Mutational analysis of a minibinder against an HTH domain-containing protein from Peptoniphilus

Target sequence: MDKQTNGEIPIEDSVLEFIKNRETAKVREIDRYFNLRSERTVRRIVEKLRERGEPICMGNKGYYYSIDPLEIERTINQLLTQASGQLRTAKNLKLTKEKIETTGEINVK

Starting binder sequence: SEAAAFARVLRALADLIGVFFRIDPSPEVREVRDDFEEVRRDAQRNPDPDDYYDRLEDVLDRLEALKRARQQ

Predicted structure:
């Protein structure tokens, strides 16, 4: 039995079904289909879906949904690399900021 | 900015953990997820705490170790 709705379907669930019913879905295609007004909004929706555990993978032709463990492992490797790089960047920015604030000196190289 | 960089880290780790938990819902991954969520909640209350990056680095290191263990 389908859940009763009052005309409000969560956008994340609609985007998930769109991706699942295609071989691939580019960010631009999702943006246009749902009239989301920015590609950033699409990326945030996919982030919410992935956080829920939806195995949305990225290929060179866009997003796709896959339960193949090999493709999920590839996605995990990509996300690991991204997270590691982002963490390193954020730590370096914090350390630079703290060095300037603590010493008051210009550290010329 | 550093605040924007920190937000990107939280989103990247949330994505990673969500997908990781899909294929490995083990107690070990659940512990990592719980620790990550604690950091995320703490950061909402105090956005510039001293040890958030060390805790997030630990989360990432534990996920890397768990991934390696899966491949053996």
């Amino acid at each position: 039995m389908d859940k009763q709705t009052n005309g409000e379907i969560p956008i994340e669930d609609s985007v998930l079904e769109f991706i699942k019913n295609r071989e691939t879905a580019k960010v631009r295609e999702i943006d246009r289909y749902f009239n989301l007004r920015s590609e950033r909004t699409v990326r945030r929706i996919v982030e919410k879906l992935r956080e829920r555990g939806e195995p949305i993978c990225m290929g060179n032709k866009g997003y796709y949904y896959s339960i193949d463990p090999l493709e999920i492992e590839r996605t995990i490797n990509q996300l690991l690399t991204q997270a590691s790089g982002q963490l390193r960047t954020a730590k370096n920015l914090k350390l630079t900021k703290e060095k300037i604030e603590t010493t008051g000196e210009i550290n010329v190289k | 900015s550093e605040a924007a960089a920190f937000a990107r880290v939280l989103r990247a780790l949330a994505d990673l953990i969500g997908v990781f938990f899909r294929i490995d819902p083990s107690p070990e991954v659940r512990e990592v997820r719980d620790d990550f969520e604690e950091v995320r909640r703490d950061a909402q209350r105090n956005p510039d705490p001293d040890d958030y990056y060390d805790r997030l680095e630990d989360v990432l290191d534990r996920l890397e170790a768990l991934k390696r263990a899966r491949q053996q």

All structures and binding outcomes described here were computed predictions, not measurements.

(1) With alanine in place of binder Glu2, predicted binding was essentially unaffected. This helix 1 glutamate had lain against target Lys94 and formed a salt bridge with Lys97, whereas alanine only grazed Leu93. The salt bridge appeared dispensable.

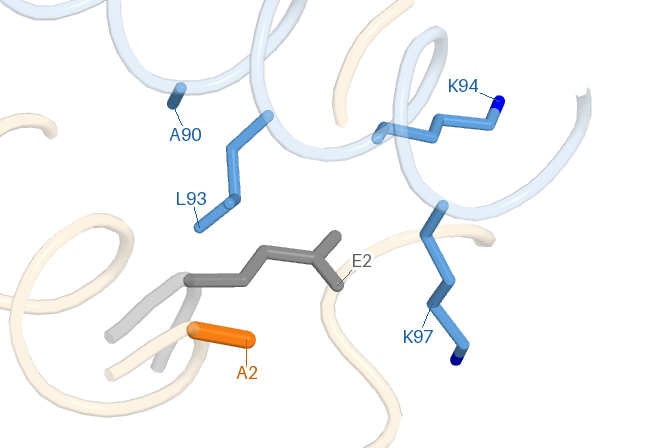
Alanine in place of Glu2 near target Leu93, Lys94 and Lys97, with the old side chain gray, the new one orange and target residues blue. Here and below, any dashes link polar atoms that lie close in one sampled model; the discussion ignores those that don't recur across predictions.

(2) Tryptophan in place of binder Leu16 had a clear predicted consequence for complex formation: a large loss. Both helix 1 side chains contacted target Ile76, Leu79 and Leu80, and tryptophan added a hydrogen bond to the Ile76 backbone. Its large ring probably crowded this hydrophobic patch.

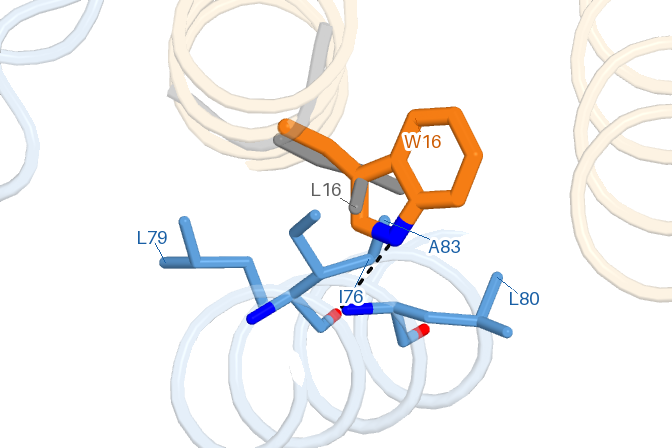
Tryptophan in place of Leu16, with target Ile76, Leu79 and Leu80.

(3) Valine in place of binder Leu60 did essentially nothing to predicted binding. Leucine had rested on target Ala83 and Ser84 from helix 3, while the shorter valine only brushed Leu80, Ser84 and Leu87. Close packing here seemed unnecessary.

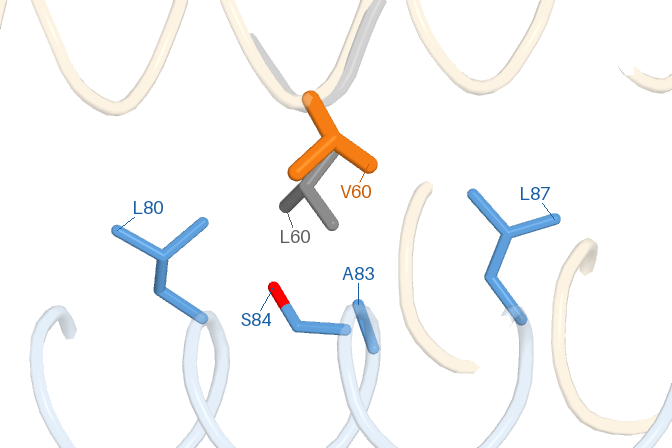
Valine in place of Leu60, with target Leu80, Ala83, Ser84 and Leu87.

(4) With arginine in place of binder Glu64 and leucine in place of Arg70, predicted binding was worse. In helix 3, position 64 traded packing against target Leu80 for a hydrogen bond to Ser84, and position 70 lost its salt bridge with Glu73. Either mutation could have been responsible.

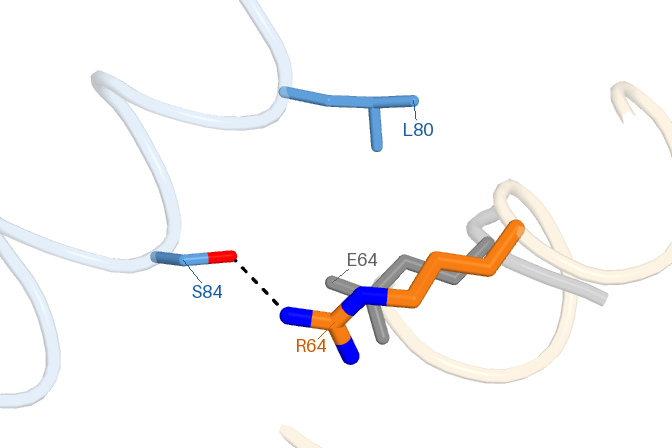
Arginine in place of Glu64, with target Leu80 and Ser84.

(5) For tyrosine in place of binder Val19, the predicted consequence was a large loss of binding. Valine, in helix 1, had sat among target Arg50, Ile76 and Leu79. Tyrosine left Arg50 and extended to Pro55, Ile72 and Thr75, suggesting that the ring did not fit the space valine occupied.

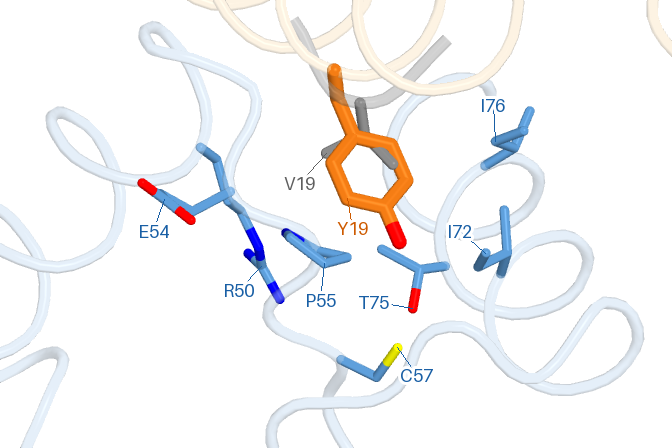
Tyrosine in place of Val19, with target Arg50, Pro55, Ile72, Thr75 and Ile76.

(6) Aspartate in place of binder Arg22 reduced predicted binding. From helix 1, arginine had reached a target loop, hydrogen bonding to the Gly53 backbone and lying against Pro55. Aspartate only touched Gly53, and its negative charge may have been unwelcome near target Glu54.

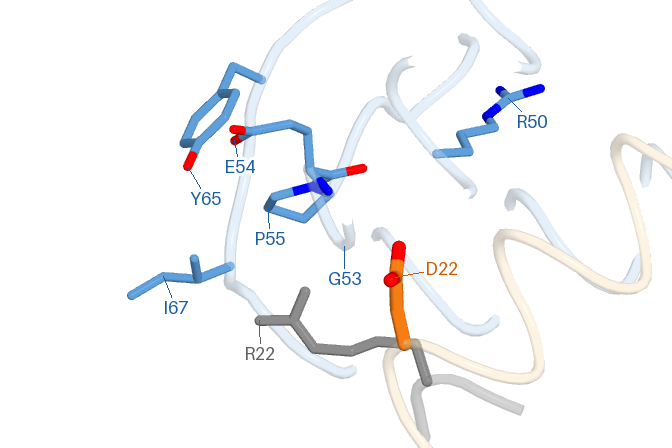
Aspartate in place of Arg22, with target Gly53, Glu54 and Pro55.

(7) With valine in place of binder Arg8, modelled binding was about the same. This helix 1 position kept its contact with target Gln86 but lost the hydrogen bond, which apparently contributed little.

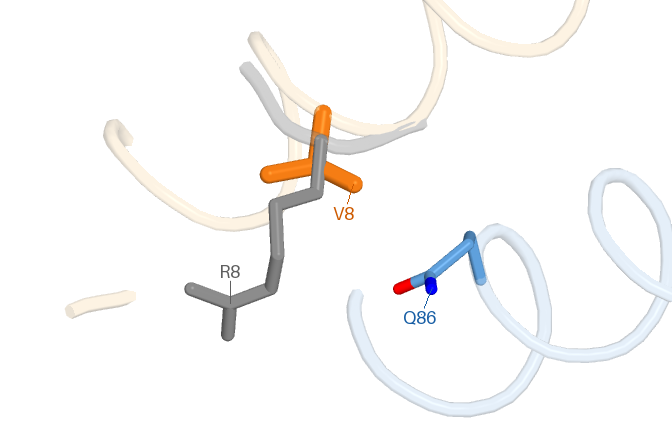
Valine in place of Arg8, with target Gln86.

(8) For arginine in place of binder Lys67, the predicted result was weaker binding. Arginine retained this helix 3 position's hydrogen bond to target Asn77 and contact with Leu80, and also reached Ile76. Binder Ala14 and Asp15 lost packing against target Glu51 and Glu47, respectively, but the contacts offered no clear explanation.

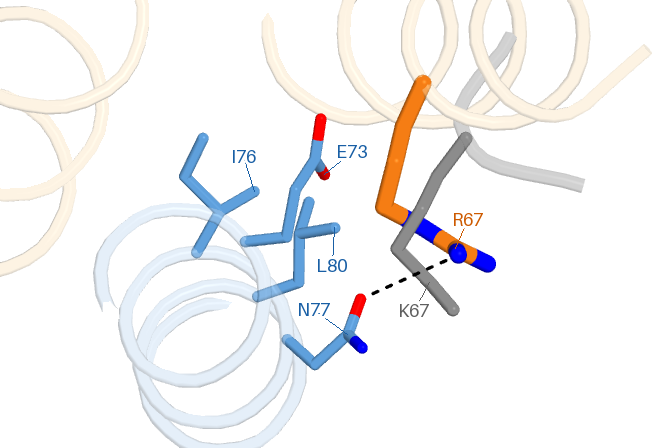
Arginine in place of Lys67, with target Ile76, Asn77 and Leu80.

(9) Alanine in place of binder Leu16, together with leucine in place of Lys67, improved predicted binding. Alanine still touched target Leu79 and Leu80 but not Ile76, while Leu67 gave up the Asn77 hydrogen bond and lay against Glu73, Ile76 and Asn77. Less bulk at 16 and a nonpolar chain beside Ile76 may have seated the helices better, although neither mutation was tested alone. This mutant became the best design so far, and both mutations were carried forward.

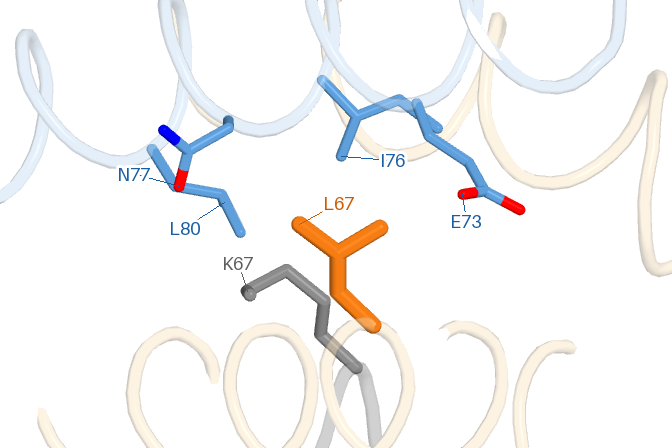
Leucine in place of Lys67, with target Glu73, Ile76, Asn77 and Leu80.

(10) With threonine in place of binder Ala12, predicted binding was little changed. This helix 1 position kept target Ala83, added Leu79 and Gln82, and hydrogen bonded to Gln86. Binder Arg8 lost its own bond to Gln86, so gains and losses may have cancelled.

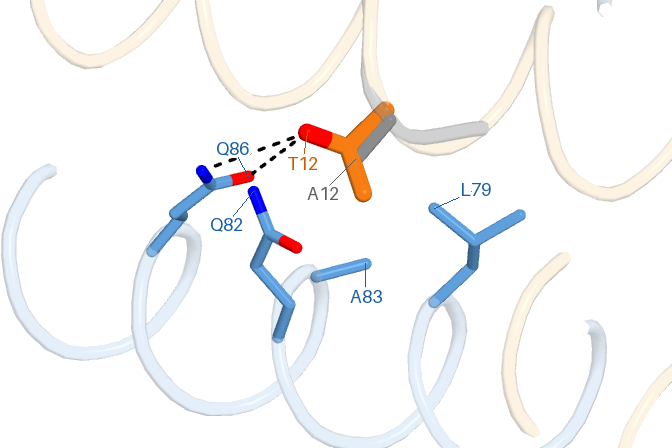
Threonine in place of Ala12, with target Leu79, Gln82, Ala83 and Gln86.

(11) Valine in place of binder Leu13 made no appreciable difference to predicted complex formation. The shorter helix 1 side chain scarcely reached target Ala83, but binder Leu60 now contacted that residue, perhaps compensating.

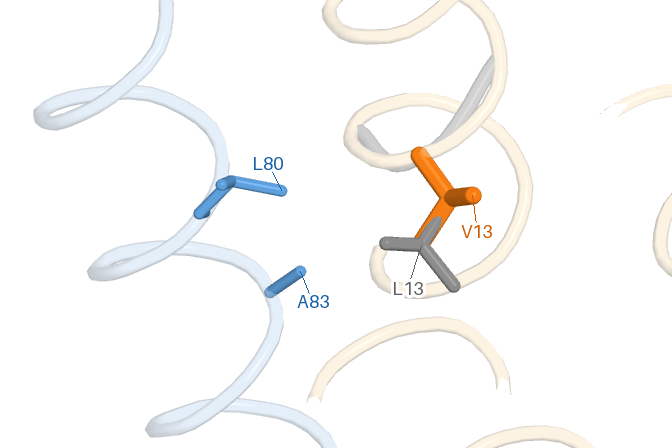
Valine in place of Leu13, with target Leu80 and Ala83.

(12) Glutamate in place of binder Ala16 greatly reduced predicted binding. It left target Leu79 and Leu80 for Ile72, Thr75 and Ile76 and formed a salt bridge with Arg50. Contacts also changed at binder Glu2 and Phe6, suggesting that helix 1 had shifted to avoid burying a charge against the leucines.

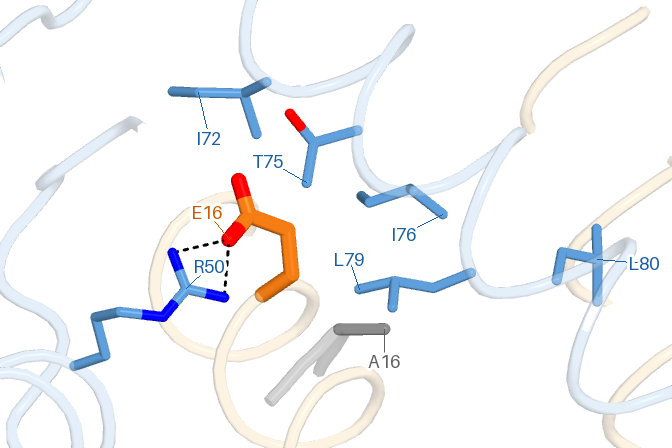
Glutamate in place of Ala16, with target Arg50, Ile72, Ile76, Leu79 and Leu80.

(13) With glutamate in place of binder Asp50 and isoleucine in place of Glu64, predicted binding was essentially unaffected. These helix 3 positions kept their respective contacts with target Lys94 and Leu80. Making the latter contact more hydrophobic brought no evident benefit in this pairing.

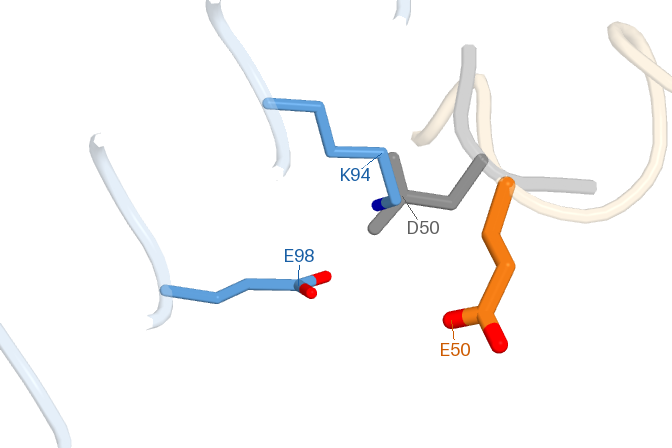
Glutamate in place of Asp50, with target Lys94 and Glu98.

(14) Tyrosine in place of binder Val19, now in the design carrying Ala16 and Leu67, produced a large predicted loss. Valine had touched target Arg50 and Ile76. Tyrosine spread further, to Glu54, Pro55, Thr75 and Leu79, and hydrogen bonded to Arg50 and the Ile56 backbone. As in mutant 5, excess bulk probably outweighed the added contacts.

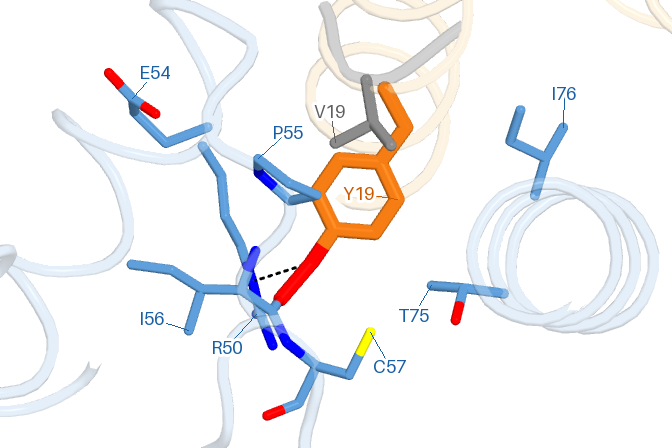
Tyrosine in place of Val19, with target Arg50, Glu54, Pro55, Ile56 and Ile76.

(15) Isoleucine in place of binder Leu13, with tyrosine in place of Leu67, left predicted binding about level. Ile13 made only slight contact with target Ala83. Tyr67 kept Ile76 and Asn77, added Leu80 and hydrogen bonded to the Glu73 backbone. Position 67 thus seemed to have room for a ring, making size an unlikely reason for the earlier arginine result.

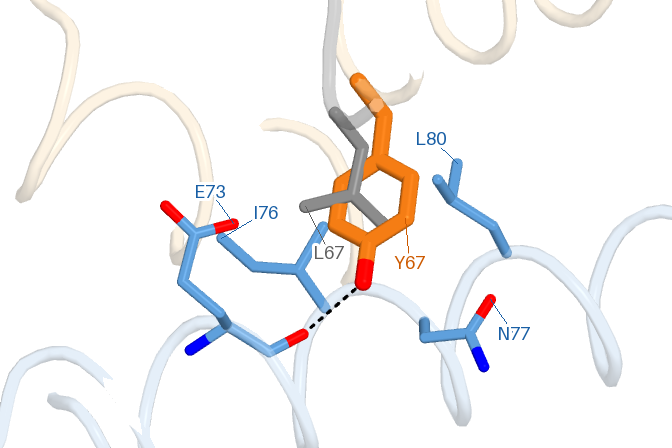
Tyrosine in place of Leu67, with target Glu73, Ile76, Asn77 and Leu80.

(16) With glutamine in place of binder Asp15, predicted binding was better. This helix 1 aspartate had formed a salt bridge with target Arg50 but sat close to the like-charged Glu47. Glutamine kept the packing against Glu47, Arg50 and Leu79 and hydrogen bonded to Arg50, probably preserving a polar link while relieving repulsion. Binder Arg22 also gained a salt bridge with target Glu54. This mutant became the best design so far.

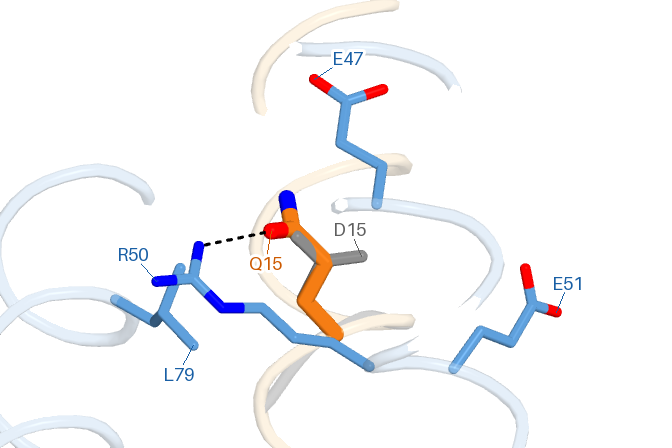
Glutamine in place of Asp15, with target Glu47, Arg50 and Leu79.

(17) For aspartate in place of binder Glu2 and tryptophan in place of Asp50, the predicted net effect was negligible. Position 2 lost its contacts with target Ala90 and Lys94. Trp50 gave up a salt bridge with Lys94 and lay across Ala90, Lys91 and Lys94, possibly substituting for the lost packing.

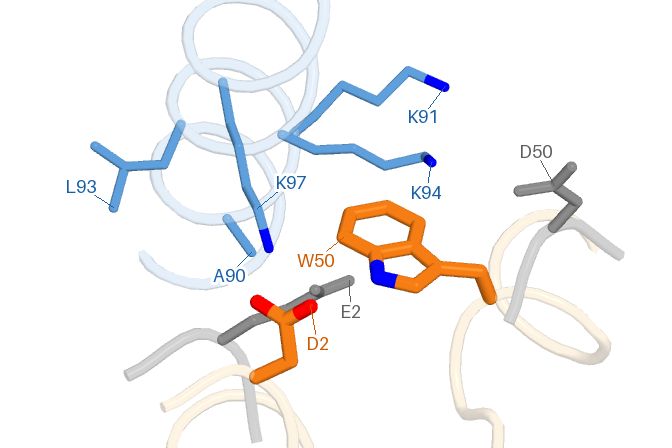
Tryptophan in place of Asp50 and aspartate in place of Glu2, with target Ala90, Lys91 and Lys94.

(18) Glutamine in place of binder Arg11 did essentially nothing to predicted binding. In helix 1, arginine had formed a salt bridge with target Glu47 while lying near the like-charged Arg44. Glutamine scarcely met either, so attraction and repulsion may have been removed together.

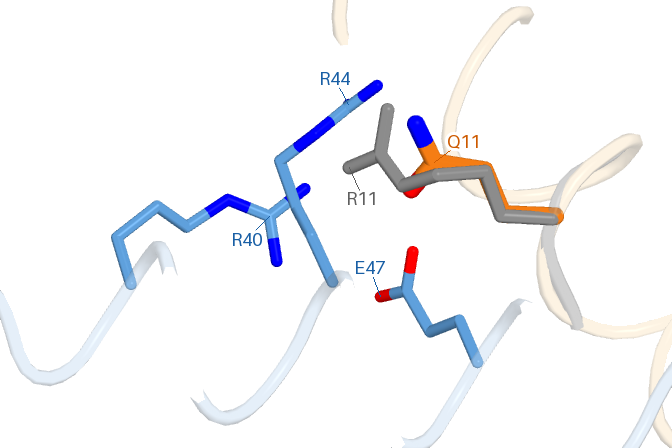
Glutamine in place of Arg11, with target Arg44 and Glu47.

(19) With serine in place of binder Glu57 and leucine in place of Arg70, predicted binding was about the same. In helix 3, Ser57 lost contact with target Leu87 and replaced a salt bridge to Lys91 with a hydrogen bond, while Leu70 only grazed Glu73. This tolerance of Leu70 hinted that Arg64 had caused the loss in mutant 4, although the accompanying mutations differed.

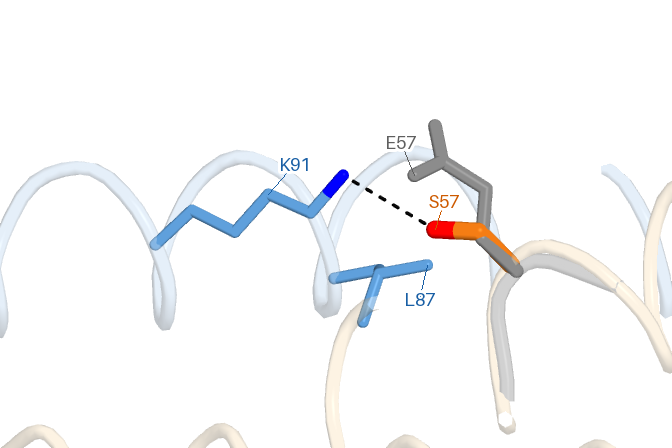
Serine in place of Glu57, with target Leu87 and Lys91.

The best design overall was mutant 16, carrying Gln15, Ala16 and Leu67. It was predicted to bind far better than the starting design, and its interface was modelled with confidence.

Final binder sequence: SEAAAFARVLRALAQAIGVFFRIDPSPEVREVRDDFEEVRRDAQRNPDPDDYYDRLEDVLDRLEALLRARQQ

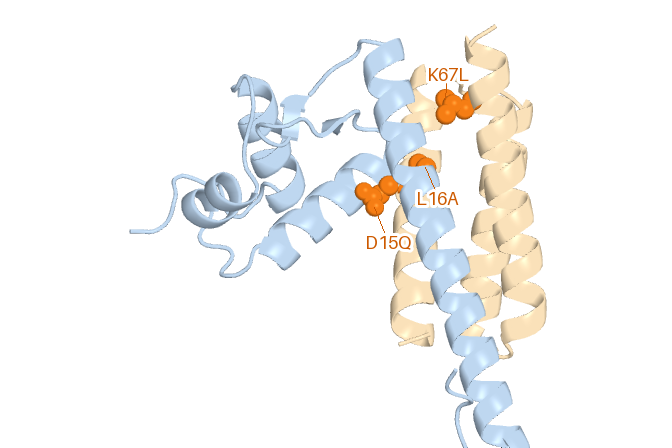
The final complex, with the target pale blue, the binder pale orange and side chains differing from the start as orange spheres.

Overall, the predictions favored binder helices 1 and 3 lying along the target helix that bears Ile76, Leu79, Leu80, Ala83 and Leu87. They favored small nonpolar side chains at binder positions 16 and 19, neutral glutamine at 15 beside target Glu47 and Arg50, and arginine at 22 facing the Gly53 to Pro55 loop. At position 67, they favored leucine against target Ile76, though its benefit was seen only together with Ala16, and tyrosine appeared tolerable. Binder positions 2, 8, 11, 12, 13, 50, 57 and 60 accepted the mutations tried, several at the expense of a salt bridge or hydrogen bond. The predictions disfavored large rings at 16 or 19, acidic residues at 15, 16 or 22, and arginine at 67 and possibly 64, even where these offered additional contacts.